Q: The target is a putative adenylate kinase from Methanosarcina acetivorans: MLIGLTGTPGTGKTSVSKLLEKKRQWKIIHLNELIKEEHLYTEVDEKRDSVVADMELVRSRLPELINEMEKEPANKVVILESHLAHYITDIVIVLRAYPPELKKRLEKRGYSEEKVNENAEAESIDLILAEAFEWCDKVFEINTTGRTAEETAGDVEKIIDSLLSGKEEQLQEYGPGSLDWIDSVP

The starting minibinder is: SPLSKAEVENAVSKLEEFADEVKDLDEELYNIILEAIEIVRAGLSPEELIAKLYEILDKLDAVETDNPEVKKLILKTAAVGHKAIIRSR

Here is the predicted structure of the unmutated complex.
Amino acid sequence: MLIGLTGTPGTGKTSVSKLLEKKRQWKIIHLNELIKEEHLYTEVDEKRDSVVADMELVRSRLPELINEMEKEPANKVVILESHLAHYITDIVIVLRAYPPELKKRLEKRGYSEEKVNENAEAESIDLILAEAFEWCDKVFEINTTGRTAEETAGDVEKIIDSLLSGKEEQLQEYGPGSLDWIDSVP
Amino acid sequence: SPLSKAEVENAVSKLEEFADEVKDLDEELYNIILEAIEIVRAGLSPEELIAKLYEILDKLDAVETDNPEVKKLILKTAAVGHKAIIRSR
């Protein structure tokens, strides 16, 4: 089963995915690292120390990697971790964070004021959640505000285990659309 | 599923406020917001509503401005559009 773990930068995708890999031994594809290491990009953005992903290359490379991982019987779950995962997977979990708290997390990481503000704007208008609804068949939402990475990983684990057992009716609390942060629009 | 009456009223109320705020600042955005109000009020099927709201979001993306107040209202209008799409599925 391929699951996308997406969300605005600073919502905890990387920390949560690493915890799940350690606890459940699920395979994680860290897409941003893959894009850089395998040159799956069209441009380098030197100001932001980032790259502009080539989604055609990404979509052609990922099936090969996932098929290779799924050859192992123990690899029943593969998590694609990225703020781009919702363009690729049919099932996605969207991590959310209250925009003022997201700003603090990103400032602590040393992001520029400009990059902090861009991400807070995106989160305040539900941008990634809305994109996920456009591209994905199943969308789940987890509010990470005021919670630890361990607590968030527990929610991700519950969602995945319920999907594996075919018990999606138990996932109503992770249904999207309950958060409204319009008053945080800068 | 269709938006509830309360959801429609809440979205329209916000959009009307944004339209009032932008009326003398940017005519293009003002007209986009008025169109969004009509779409939300129209009692469309969820599929038709979602399609029309994506058209609104595309129009919002095309608005060019250096006015920070107009930029803020573009974002707020997009947020209402996103929420309505999410709630309609």

A: All structures and effects here are computed, with outcomes drawn from comparisons of predicted interfaces rather than from measurements.

Q: In the binder's fourth helix, A79 rests against target I125 and I182. What does A79→G do?

A: The variant is predicted to bind more tightly and becomes the working design. G79 only grazes those isoleucines, and binder F18 loses its contact with I182. Glycine usually costs helix stability, so the gain may mean that space is tight here and removing the methyl group lets the helix settle better.

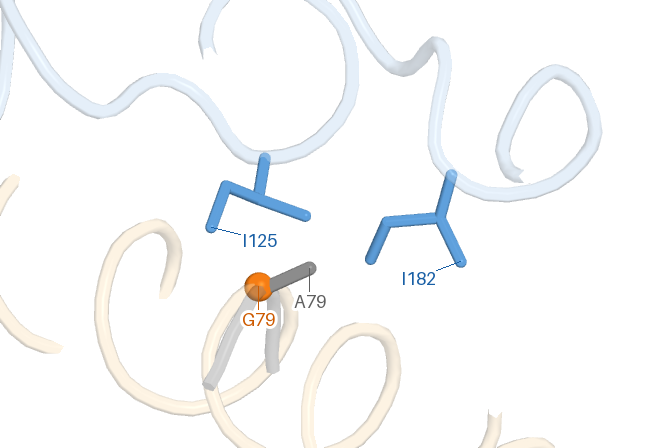
A79→G beside target I125 and I182, with the old side chain in gray, the new one in orange and target residues in blue. Dashes in these pictures mark polar contacts in a single prediction; the discussion ignores those that don't recur across predictions.

Q: Binder D26 lies in a loop and has no consistent contact with the target. What about D26→N?

A: Predicted affinity is essentially unchanged, so D26 stays. N26 also makes no lasting contact. Elsewhere, binder K14 meets target I182 and binder R89 hydrogen-bonds to the backbone of target C136, without evident benefit.

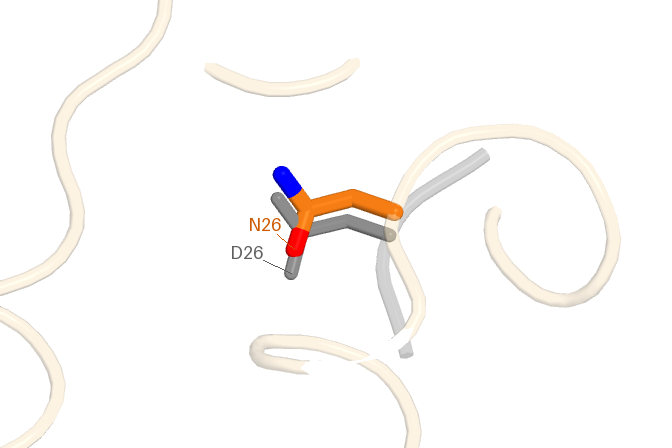
D26→N, with no target residue near enough to draw.

Q: A78, in the binder's fourth helix, also lacks a regular partner on the target. How does A78→I fare?

A: It is computed to be favorable and is carried forward. I78 brushes target I125. A larger hydrophobic side chain may help shield that isoleucine from water, though so light a contact is only a partial explanation.

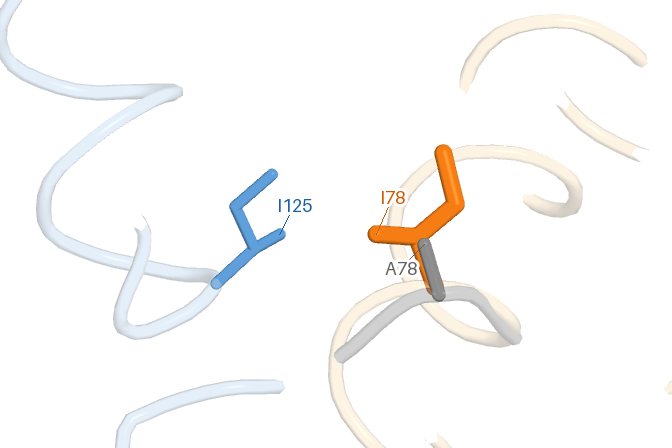
A78→I next to target I125.

Q: In the binder's first helix, K14 forms a salt bridge with target D180. What happens with K14→R?

A: Predicted affinity increases slightly, and R14 joins the working design. It keeps the bridge to D180, adds one to target D183 and lies against I182. Arginine's broad, charged tip probably spans these aspartates more easily than lysine's amine.

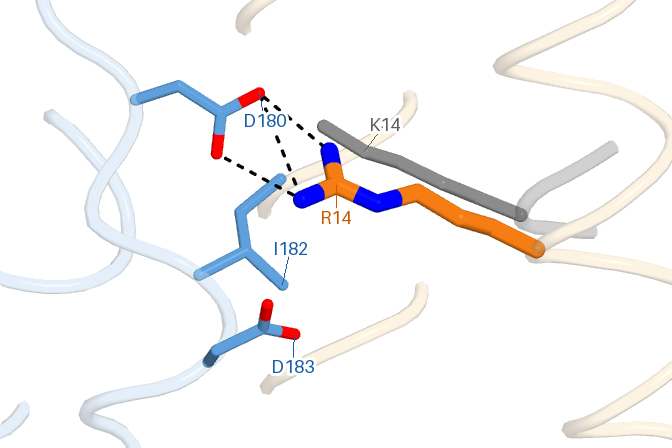
K14→R with target D180, I182 and D183.

Q: Binder G79 lightly touches target I125 and I182, while K83, a helical turn along, forms a salt bridge with target D126 and a hydrogen bond to the L179 backbone. What of G79→F together with K83→T?

A: This variant is predicted to bind more weakly and is set aside. F79 presses against target I125, D126, D180 and I182, and binder F18 and I78 gain packing, but T83 has only a faint contact with D126. Losing lysine's polar bonds could be costly, as could wedging a ring into a tight space. The pair does not separate these causes.

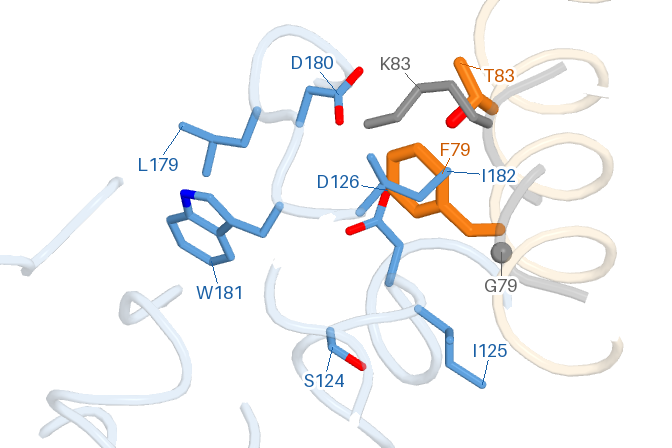
G79→F and K83→T among target I125, D126, L179, D180 and I182.

Q: Binder D26 still has no steady partner. What does D26→N do in the current working design?

A: The predicted effect is again neutral, and the mutation is left out. N26 stays off the target, and some contacts come and go elsewhere. The charge at this loop position seems to matter little.

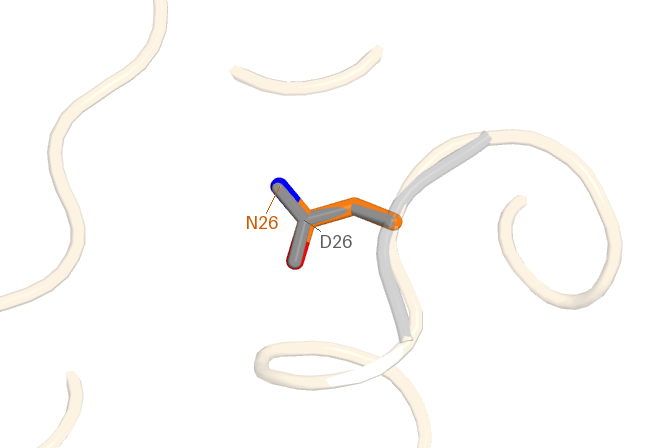
D26→N in the binder loop, with no target residue within drawing range.

Q: Neither S1, at the binder's N-terminus, nor F18, in its first helix, now touches the target consistently. What comes of S1→G with F18→Y?

A: Together they are predicted to boost binding slightly, and both are kept. G1 remains unengaged, while Y18 just reaches target I182. That makes the longer tyrosine the likelier contributor, but neither mutation is tested alone.

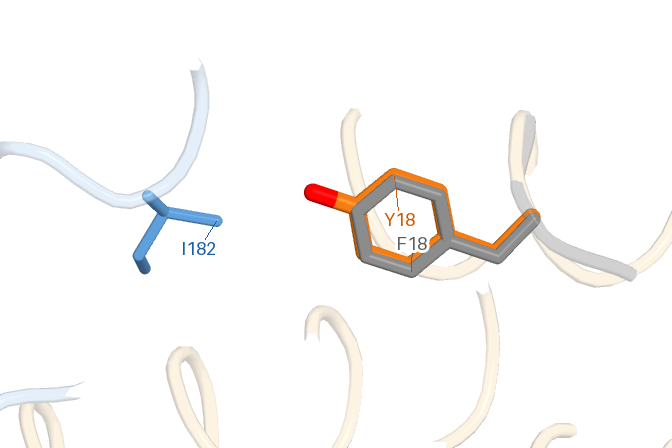
F18→Y near target I182.

Q: Binder R14 pairs with target D180 and D183 and leans on I182. What is the effect of R14→K?

A: Predicted affinity decreases, so R14 stays. Lysine retains only the D180 bridge, and a new hydrogen bond from binder K72 to the backbone of target P186 does not compensate. This agrees with the earlier swap in suggesting that reaching D183 and I182 is useful.

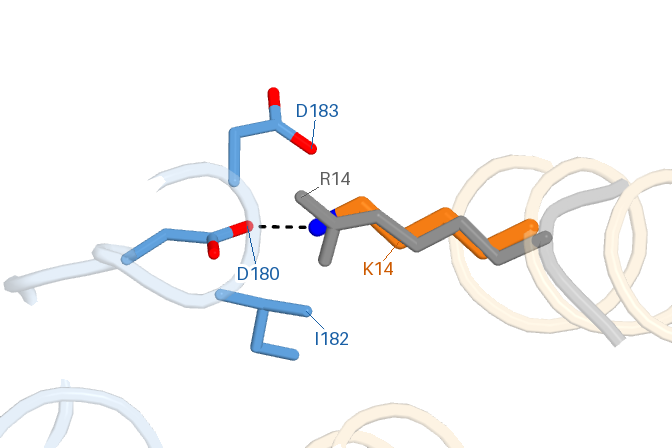
R14→K with target D180, I182 and D183.

Q: In the binder's fourth helix, K72 lies against target P186, and L75 against E121, I125 and V185. What if K72→R and L75→R are combined with R14→H, at the position bridging the aspartates?

A: The predicted effect is slightly positive, and all three enter the working design. H14 trades arginine's contacts for a hydrogen bond to target D183, and R72 still rests on P186. R75 leaves V185 but stays against E121 and I125, adding a salt bridge to E121 and a hydrogen bond to the P186 backbone. Binder K76 also switches from packing to hydrogen bonding with the backbone of target I182, V185 and P186.

Arginine plausibly suits position 75 because its stem can pack while its tip pairs with glutamate. That may offset a loss at position 14, but the individual contributions are unknown.

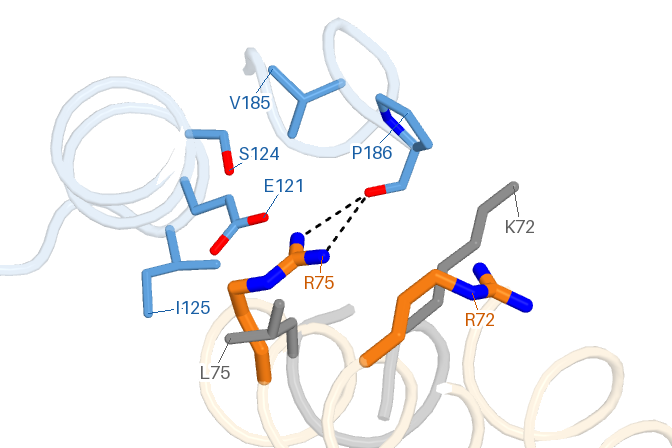
L75→R and K72→R with target E121, I125, V185 and P186.

Q: Near the end of the same helix, binder R87 sits against target G177. How does R87→N compare?

A: Computed binding is about the same, and R87 is retained. The shorter asparagine only skims G177. Binder I86 gains contact with target D126, while K76 loses its bond to target P186. Arginine's contact here appears to contribute little.

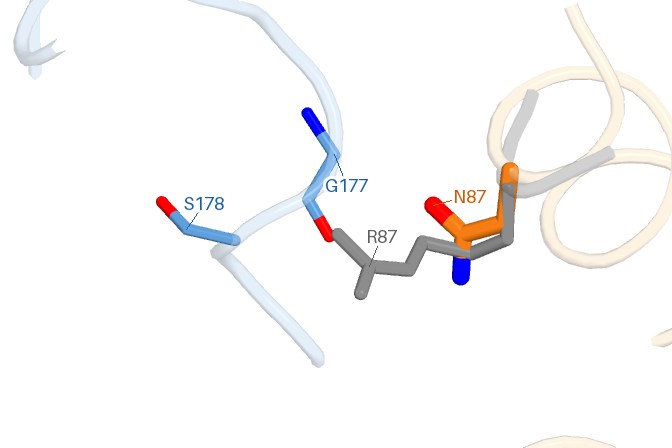
R87→N beside target G177 and S178.

Q: And R87→Y, putting a ring at that same contact with G177?

A: Predicted affinity hardly moves, so the working design stands. Y87 makes glancing contact with target G177 and D180, with the same shifts at binder I86 and K76. Such different side chains faring alike suggests a tolerant position.

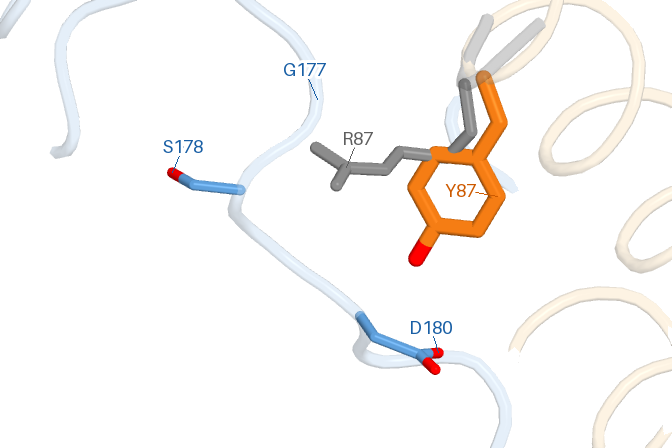
R87→Y beside target G177, S178 and D180.

Q: Binder Y18 grazes target I182 and D183, Y54 in the third helix grazes target E134, and K76 bonds to the backbone of target I182, V185 and P186. What do Y18→N, Y54→K and K76→W do together?

A: The variant is predicted to bind far more weakly and is dropped. N18 loses touch with the target, and K54 remains only marginally in contact with E134. W76 lies against I182 and keeps that backbone bond, but not those to V185 and P186. Binder H14 also lets go of target D183, and R87 of G177. A loosened hold on the target's C-terminal loop is a likely cause, though no single mutation can be blamed.

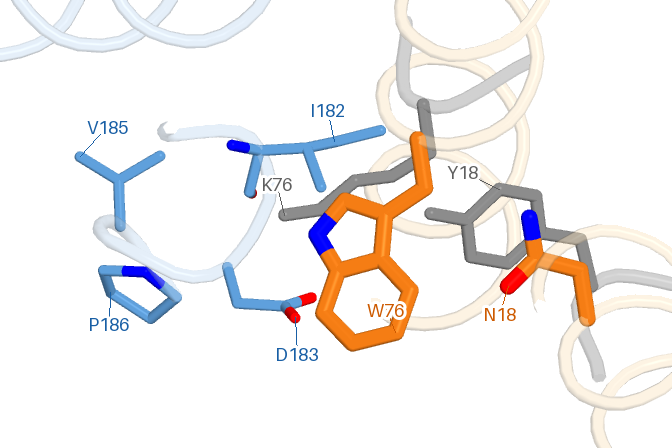
K76→W and Y18→N with target I182, D183, V185 and P186.

Q: I86, in the binder's fourth helix, nestles against target L129, A130 and F133. What follows from I86→V?

A: It is computed to be roughly neutral, and I86 remains. Valine loses A130 but still meets L129 and F133, apparently covering enough of this hydrophobic helical patch.

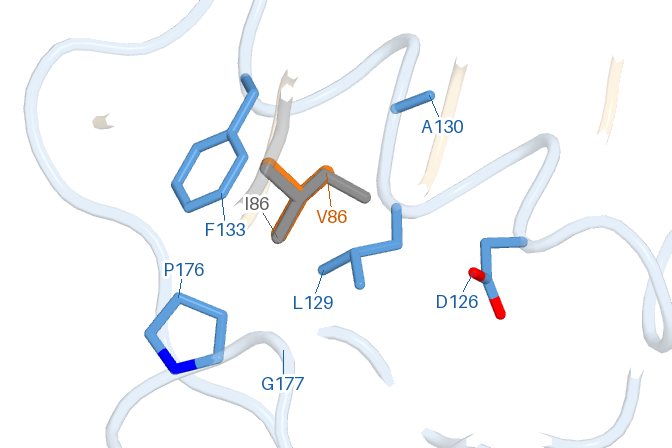
I86→V facing target L129, A130 and F133.

Q: Binder R75 engages target E121, I125 and P186, and K76 bonds to the backbone of the target's C-terminal loop. What about R75→Y with K76→V?

A: The pair is predicted to diminish binding greatly and is not kept. Y75 still contacts E121 and I125 and hydrogen-bonds to the backbone of target A122, but the salt bridge and P186 bond disappear. V76 merely rests against I182, and binder R72 loses P186. The lost polar bonds probably matter, and valine is also a poorer helix former. Both large predicted losses involve replacing K76, although neither isolates it.

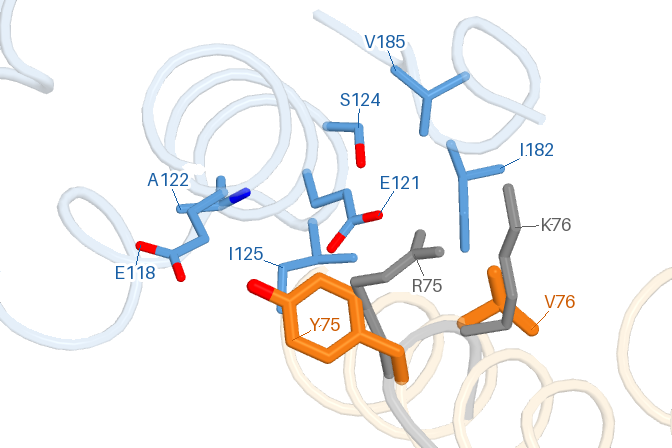
R75→Y and K76→V among target E121, A122, I125, I182 and V185.

Q: Which design comes out best overall?

A: The working design carrying S1→G, K14→H, F18→Y, K72→R, L75→R, A78→I and A79→G. It is predicted to bind far more tightly than the start, and its interface is modelled with confidence.

Its sequence is: GPLSKAEVENAVSHLEEYADEVKDLDEELYNIILEAIEIVRAGLSPEELIAKLYEILDKLDAVETDNPEVKRLIRKTIGVGHKAIIRSR

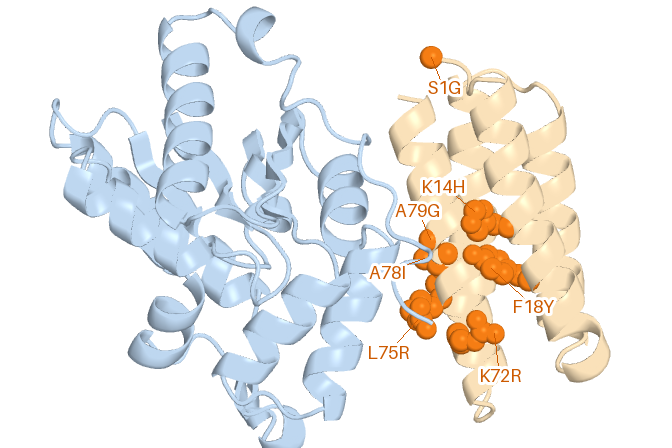
The whole final complex, with the target in pale blue, the binder in pale orange and side chains that differ from the start as orange spheres.

Q: What does this target want from a binder?

A: The predictions favor an interface carried by the binder's fourth helix, with long, positively charged side chains meeting acidic residues and exposed loop backbone. Binder R75 pairs with target E121, K83 with D126 and the L179 backbone, and K76 with the backbone of I182, V185 and P186, while R72 rests on P186.

The target's hydrophobic helical surface is covered by binder H82 at I125, L127 and A130, by isoleucine or valine at binder position 86, and by R89 at F133, though H82 and R89 are never varied. Near target I125, binder position 78 favors isoleucine over alanine, whereas 79 favors glycine. From the first helix, position 14 appears to benefit from reaching target D183: arginine outperforms lysine, and histidine is accommodated alongside other mutations. Binder positions 26 and 87 tolerate the changes tried.

The predictions argue against combining bulk at 79 with a short residue at 83, and against combinations that replace the basic residues at 75 and 76 with aromatic or hydrophobic ones, even where these bring new packing.